Designing a minibinder against a Spizellomyces gamma-glutamylcyclotransferase

The target is a putative gamma-glutamylcyclotransferase from the fungus Spizellomyces, and the sequence used may be one domain of it. Its site combines helices bearing aliphatic, aromatic and charged side chains with largely polar loops.

Target sequence: MAIIAPAKVNAKPVSFDSPPRPIFCYGTLMSAAVYCKVVGTASAPLSKPATLVGYRRRQVRGATYPAITPATADDKVEGLVVHVETHDQVRLLDLFESDDYERQTVRVHLAGEAVDVDVYVWASGDNLLSKEDWDFEDFLQNRLQEWLRDKEVFGDRPEDDQQEHPHGHHFVTAARELDRLRNTNSA

The binder has 63 residues and two helices, and it starts as: SEERREMAREMLRMLDEAIEEAKEARIFEAENEDGDDPDAESAVNEELFALKYLKYILLRMLQ

Here is the predicted structure of the unmutated complex.
Amino acid sequence: MAIIAPAKVNAKPVSFDSPPRPIFCYGTLMSAAVYCKVVGTASAPLSKPATLVGYRRRQVRGATYPAITPATADDKVEGLVVHVETHDQVRLLDLFESDDYERQTVRVHLAGEAVDVDVYVWASGDNLLSKEDWDFEDFLQNRLQEWLRDKEVFGDRPEDDQQEHPHGHHFVTAARELDRLRNTNSA
Amino acid sequence: SEERREMAREMLRMLDEAIEEAKEARIFEAENEDGDDPDAESAVNEELFALKYLKYILLRMLQ
Repeated sequence: MAIIAPAKVNAKPVSFDSPPRPIFCYGTLMSAAVYCKVVGTASAPLSKPATLVGYRRRQVRGATYPAITPATADDKVEGLVVHVETHDQVRLLDLFESDDYERQTVRVHLAGEAVDVDVYVWASGDNLLSKEDWDFEDFLQNRLQEWLRDKEVFGDRPEDDQQEHPHGHHFVTAARELDRLRNTNSA
Repeated sequence: SEERREMAREMLRMLDEAIEEAKEARIFEAENEDGDDPDAESAVNEELFALKYLKYILLRMLQ
């Protein structure tokens, strides 16, 4: 059995005078609410369903979000090809994903056509990924609203949320750590 | 103002140090068979996510 190489392509860099490549979203960014908060827009992005062949989507150990790694030709990831409007939005997505992921250009199948897109691939070691597949419907039903409230509270909002929920603790802790860093610099 | 930008850069450096410490703790929890503790793994990942989110917010403010 031949292992087909991942869908990674050697693409030319996109000129800053032209639109960025679309991004294949397979995890939390498939939620328009999450995407809009990350890139700072009010309107949901244009998107279409697509399939990435040769990759497997796994849960990050101890986290509520996923990652993909190269796999076999029989493995597929269902997701969305999202139109990215500006290179600044790509920069914000890169900052959000951080160095745990690497943005790579891959080929996906969109409406029966092969299209080159960018995707965030796990870059922090296989030992940090669970063997279990990540469940998007579970995320939508059980995690999304809490996740969005915590993000919004730490962003530009005053402390007016209802602080007693399971995941709000780490955002409150992070906000206090930022205040501590600011106070240390001020001293 | 330039003073606020310089403060933000110092805060970024300190935040990067905290992130690196959290990443080391994450690796330790993933590799420590004697100390395998799912709650500890979750706590480290939650802290790391929050620190990265603060870094994202701070970098966005510097634009």

All structures and binding outcomes here come from computation, and none has been measured. Each round makes replacements in the template, the best design so far, and is judged against it.

1. Problem: Can I order A18E/Q63M without worrying about losing predicted binding? Solution: Yes, binding is expected to improve greatly. The binder's terminal Gln63 only grazes the target, whereas Met63 lays a hydrophobic chain against target Arg91 and Leu92. On helix 1, Glu18 hydrogen-bonds to target His167, where alanine has no steady partner. The pose also shifts, and either replacement could be responsible. Both enter the template.

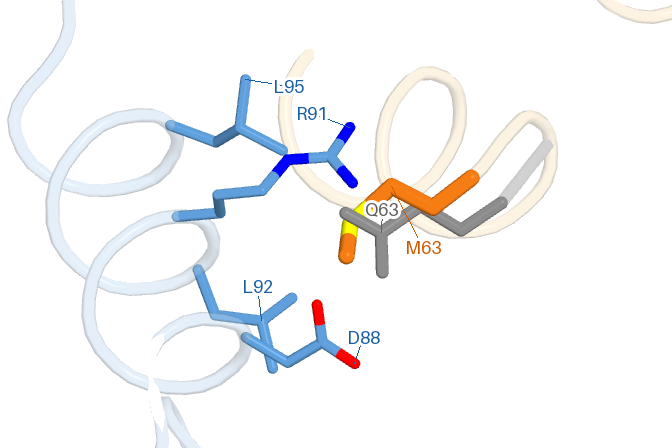
Q63M beside target Asp88, Arg91 and Leu92, with the old binder laid onto the new pose, the old side chain gray, the new one orange and target residues blue. Dashes in these pictures mark polar contacts in a single prediction; some don't hold up in repeat predictions, and the text doesn't count them.

2. Problem: Is predicted binding lost with Y53S/I57H? Solution: Yes, it declines in the model. On helix 2, Tyr53 rests against target Phe96, a contact that the short serine loses. His57 lies against target Gly155 instead of Leu178 as the binder moves. Reduced hydrophobic contact is a plausible cause, and the template stays.

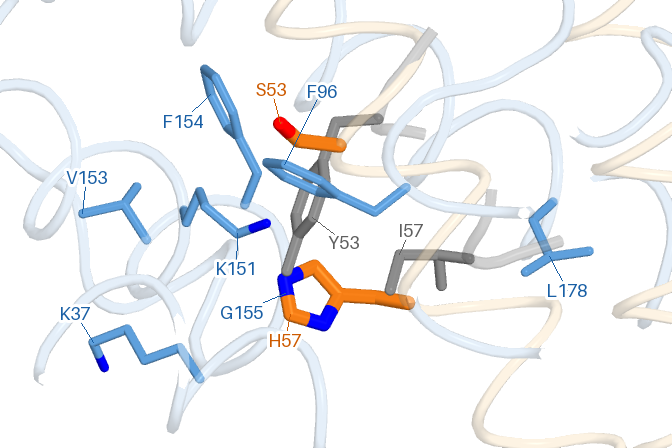
Y53S/I57H near target Phe96, Gly155 and Leu178.

3. Problem: Suppose N45H/Y56I/I57W/L58Y is introduced into helix 2. What happens to binding? Solution: It is predicted to weaken sharply. His45 adds a hydrogen bond to target Tyr65, Trp57 meets target Ala175, and Tyr58 bonds to the target backbone. Ile56, however, lacks the hydroxyl that links Tyr56 to the backbone of target Val38. That loss, or the shifted pose, may outweigh the gains. None is kept.

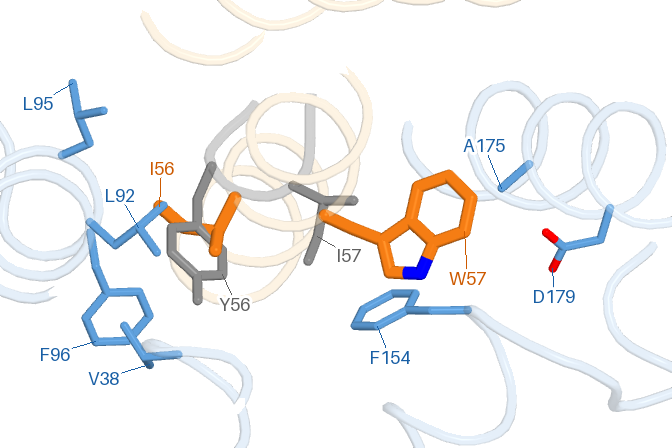
Y56I/I57W near target Val38, Leu92, Phe96 and Ala175.

4. Problem: With M14I/P38D, is modelled binding tightened or loosened? Solution: Tightened, by the look of the prediction. Neither position 14 on helix 1 nor position 38 on helix 2 steadily touches the target, before or after, so the contacts do not explain the gain. Both replacements join the template.

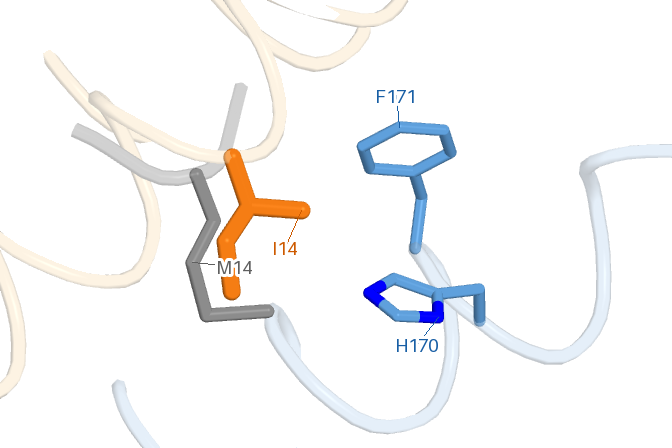
M14I with target His170 and Phe171.

5. Problem: Is E31D/Y56L harmful or helpful to the complex? Solution: Very harmful, the model predicts. Position 31 on helix 1 skims target Asn127 either way. Leu56 keeps tyrosine's hydrophobic neighbors, target Val38, Leu92, Leu95 and Phe96, but loses the backbone hydrogen bond, and the pose changes. This suggests that the pocket wants more than a greasy side chain. The template stands.

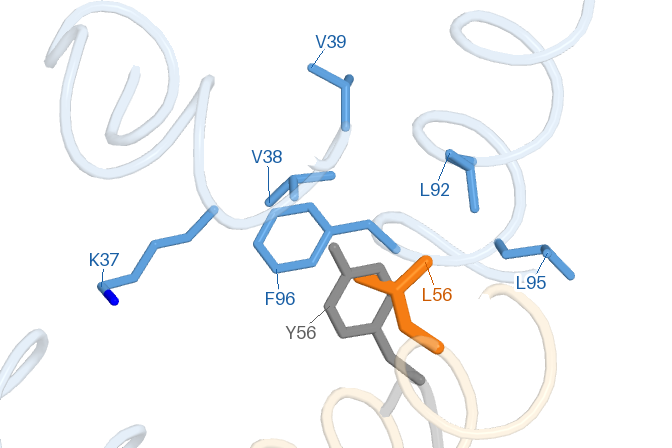
Y56L among target Val38, Leu92, Leu95 and Phe96.

6. Problem: Can I order E18R/E47L/Y56L and expect to keep binding? Solution: No, predicted binding drops steeply. Binder positions 18 and 47 have no steady partners in either model. Leu56 again forfeits the bond to target Val38, and binder Tyr53 slips off target Phe96. Two large losses sharing Y56L cast suspicion on it without isolating it. Nothing carries forward.

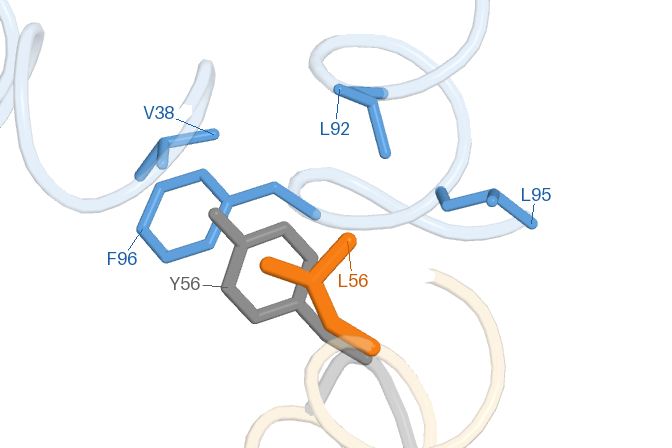
Y56L near target Val38 and Phe96, with the old binder laid onto the new pose.

7. Problem: Is predicted binding lost with K52E/L58W? Solution: Yes, it falls severely, and the model cannot place the binder reliably. In the template, Lys52 on helix 2 hydrogen-bonds to target Ser98 and forms a salt bridge with target Asp100, which a glutamate would probably repel. Binder Leu58 has no steady contact, though tryptophan's bulk may also matter. The template is unchanged.

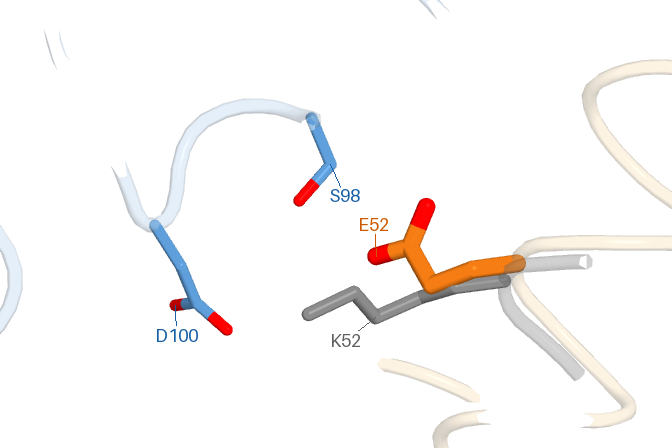
K52E beside target Ser98 and Asp100, with the variant laid onto the earlier design's pose.

8. Problem: Suppose helix 2 receives F49E/R60E. What happens to binding? Solution: It is expected to weaken. Glu49 still touches target Tyr65 and adds a hydrogen bond to it, while Glu60 stays against target Leu92. Binder Tyr53 loses target Phe96. Placing carboxylates against these surfaces probably costs more in lost hydration than the new bond repays, and the pair is dropped.

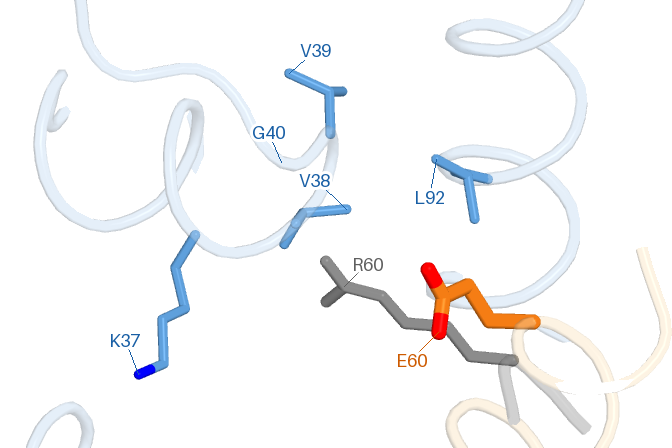
R60E near target Lys37, Val38 and Leu92.

9. Problem: With Y53E/L58Y/R60S/L62F, is modelled binding tightened or loosened? Solution: Greatly loosened, it appears, with no dependable pose computed. In the template's helix 2, Tyr53 lies against target Phe96, Lys151 and Phe154, and Arg60 against target Leu92, while Leu58 and Leu62 lack steady partners. An acid and a small serine are probably poor substitutes for that packing. The template remains.

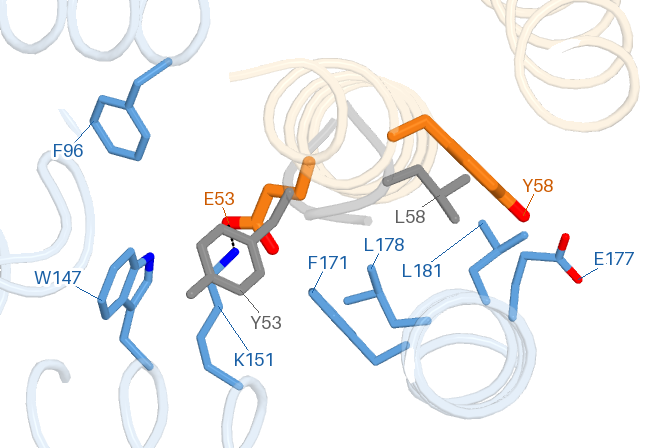
Y53E/L58Y with target Phe96, Lys151, Phe171 and Leu178.

10. Problem: Is E33T/D34E/S42R/E47I harmful or helpful to the complex? Solution: Helpful, according to the prediction. In the binder's loop, Thr33 now brushes target Arg61, and position 34 stays free. On helix 2, Arg42 skims target Gly62 as serine does, Ile47 gains light contact with target Thr184 and Asn185, and Ala50 settles against target Leu181. These modest changes single out no cause. All four replacements enter the template.

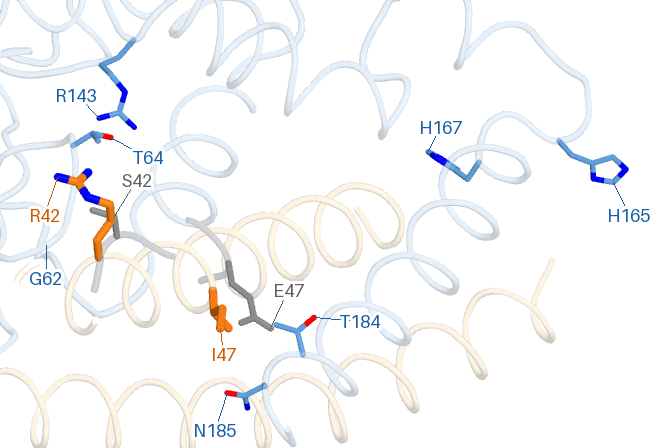
E47I/S42R near target Gly62, Thr184 and Asn185.

11. Problem: Can I order V44A/I57H without risking predicted binding? Solution: No, a large drop is expected. Position 44 on helix 2 has no steady contact either way. Ile57 leans on target Phe154, but the more polar histidine finds no partner, and binder Ala50 and Met61 lose packing too. Together with round 2, this suggests that position 57 prefers an aliphatic side chain. Neither replacement is kept.

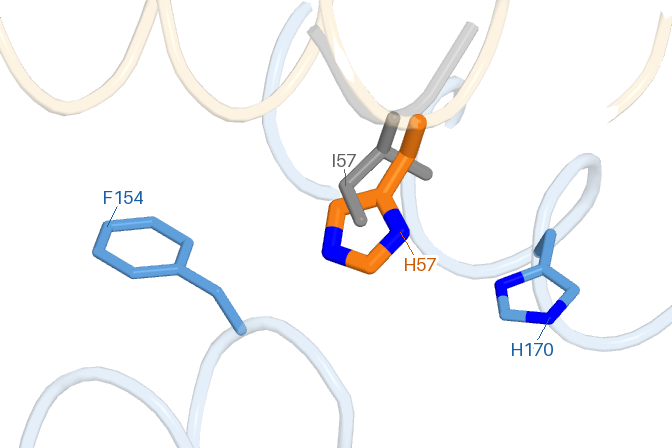
I57H with target Phe154 and His170.

12. Problem: Is predicted binding lost with M7R/I27Q/E41V? Solution: Yes, computed binding declines. On helix 1, Arg7 gives up methionine's contact with target Phe171, and position 27 remains peripheral. On helix 2, Val41 touches target Arg61 but cannot keep glutamate's salt bridge. Binder Asp38 takes over that pairing in a shifted pose, apparently without making up for the combined losses. The template stays.

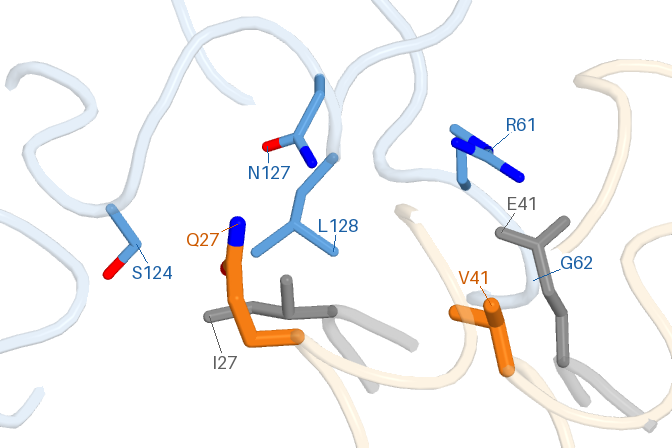
E41V/I27Q near target Arg61, Ser124, Asn127 and Leu128.

13. Problem: Suppose A8I/M61L is introduced. What happens to binding? Solution: The model expects it to weaken. Met61 on helix 2 reaches target His170 and Phe171, whereas the shorter, branched leucine holds neither. On helix 1, Ile8 loses alanine's faint touch on target Phe171, and Met7 and Met11 also leave that ring. Uncovering it may explain the decline, and the template stands.

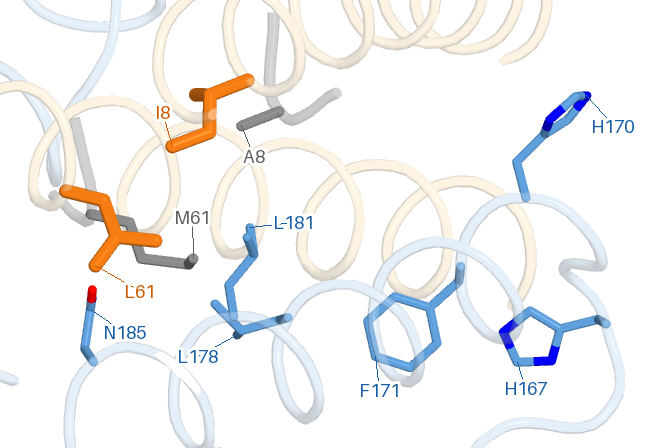
M61L/A8I with target His170, Phe171 and Leu178.

14. Problem: With R4K/E41W/I47M/Y56Q, is modelled binding tightened or loosened? Solution: Much loosened, judging by the prediction, which yields no trustworthy pose. In the template, Arg4 rests on target His165 and Ile47 makes only glancing contact. Likelier causes are that Trp41 cannot form the salt bridge to target Arg61 and that Gln56 removes an aromatic ring from a hydrophobic pocket. All four are discarded.

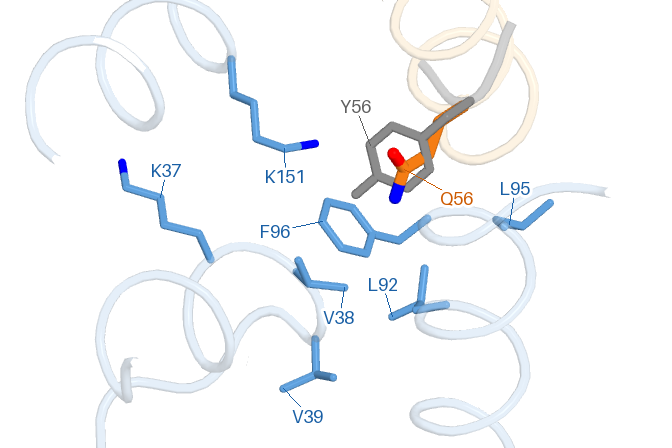
Y56Q with target Val38, Leu92, Leu95 and Phe96.

15. Problem: Is E18Y/R26I/L51R/Y53L harmful or helpful to the complex? Solution: Very harmful in the model, which leaves the binder's placement uncertain. The template's Glu18 and Arg26 form salt bridges with target Arg182 and Asp100, respectively, and neutral replacements cannot. Arg51 puts a charge where leucine meets target Leu181, and Leu53 removes the ring lying against target Phe96. Any of these could contribute, and none is retained.

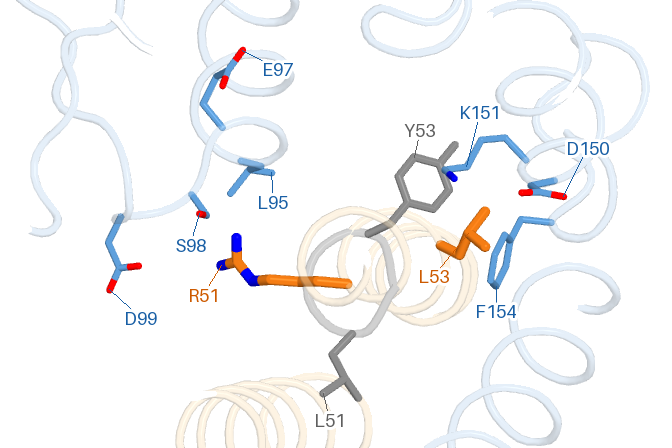
Y53L/L51R near target Leu95, Lys151 and Phe154, with the variant laid onto the earlier design's pose.

16. Problem: Can I order M11Q/E18A/M63Q and expect to keep binding? Solution: No, predicted binding falls sharply. Binder Met11 covers target Phe171, Ala174, Ala175 and Leu178, and polar glutamine holds none of them. Ala18 loses the salt bridge to target Arg182, while Gln63 keeps only target Arg91. This undoes round 1, but the accompanying M11Q prevents a clean comparison. The template is unchanged.

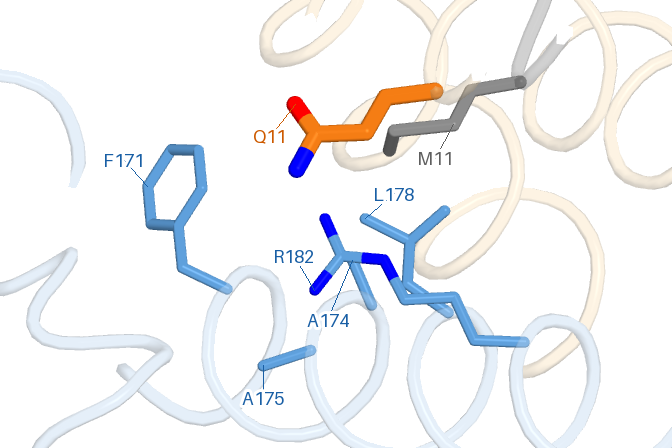
M11Q beside target Phe171, Ala174, Ala175 and Leu178.

17. Problem: Is predicted binding lost with R4E/R42K/A50F/R60K? Solution: Yes, the computed decline is large. Binder positions 4, 42 and 60 remain beside target His165, Gly62 and Leu92, respectively. Phe50 meets target Phe154 instead of Leu181, and binder Tyr53 loses target Phe96. The added ring may disturb nearby packing, although the contacts hardly explain so large a drop. The template remains.

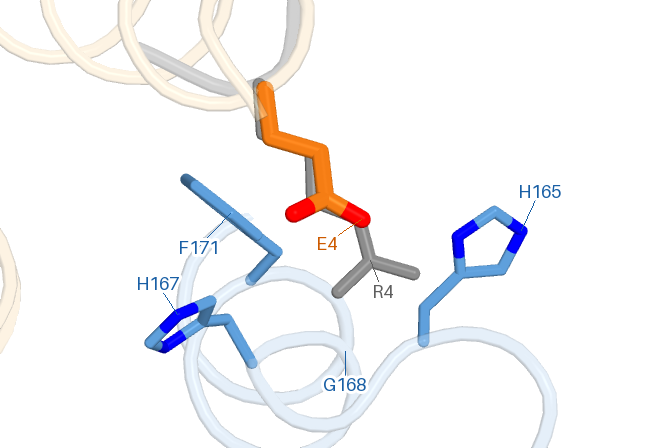
R4E near target His165 and His167.

18. Problem: Suppose the binder receives M7R/M11L/G35P. What happens to binding? Solution: It is predicted to improve. As the pose shifts, Arg7 leaves target Phe171 to form a salt bridge with target Glu177 and lie against Leu181, despite the nearby positive charge of target Arg180. Leu11 keeps hydrophobic contact with target Ala174 and Leu178. Pro35 has no steady partner but may stiffen the binder's loop. M7R also appears in the losing round 12, so its value may depend on its companions. All three are kept.

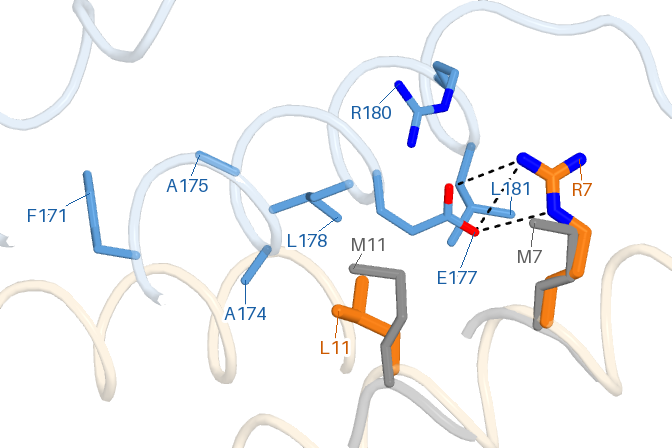
M11L/M7R near target Ala174, Glu177, Leu178 and Leu181.

The best design is that of round 18, which also carries the replacements of rounds 1, 4 and 10 and is predicted to bind far better than the start: SEERRERARELLRILDEEIEEAKEARIFEAENTEPDDDDAERAVNEILFALKYLKYILLRMLM

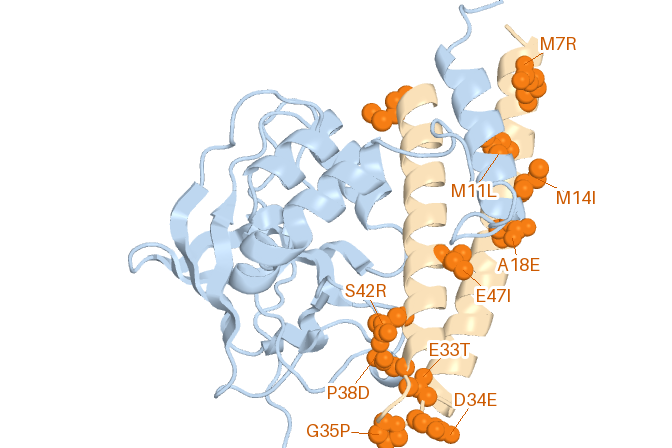
The final complex, with the target pale blue, the binder pale orange and side chains that differ from the start as orange spheres.

So what does this target want from a binder? Every round changes several residues, so preferences at single positions are inferences. The predictions favor an aromatic center on helix 2. Tyr56 sits against target Val38, Leu95 and Phe96 while hydrogen-bonding to the Val38 backbone, Tyr53 meets target Phe96 and Lys151, and Phe49 meets target Tyr65 and Trp147.

Around this center they favor aliphatic side chains. Binder Leu11, Leu54, Ile57 and Met61 cover the target helix bearing Leu178 and Leu181, and Met63 reaches target Arg91 and Leu92. Complementary charges line the edges, pairing binder Lys52 and Arg26 with target Asp100, binder Glu41 with target Arg61 and, in the final pose, binder Arg7 with target Glu177.

The predictions disfavor designs that replace either tyrosine, reverse the charge at binder position 52, remove it at 26 or 41, put polar residues at 11, 49 or 57, or add bulky rings at 50 or 58. Extra hydrogen bonds do not rescue designs that disturb the center. Every predicted gain leaves that center intact and adjusts the positions around it.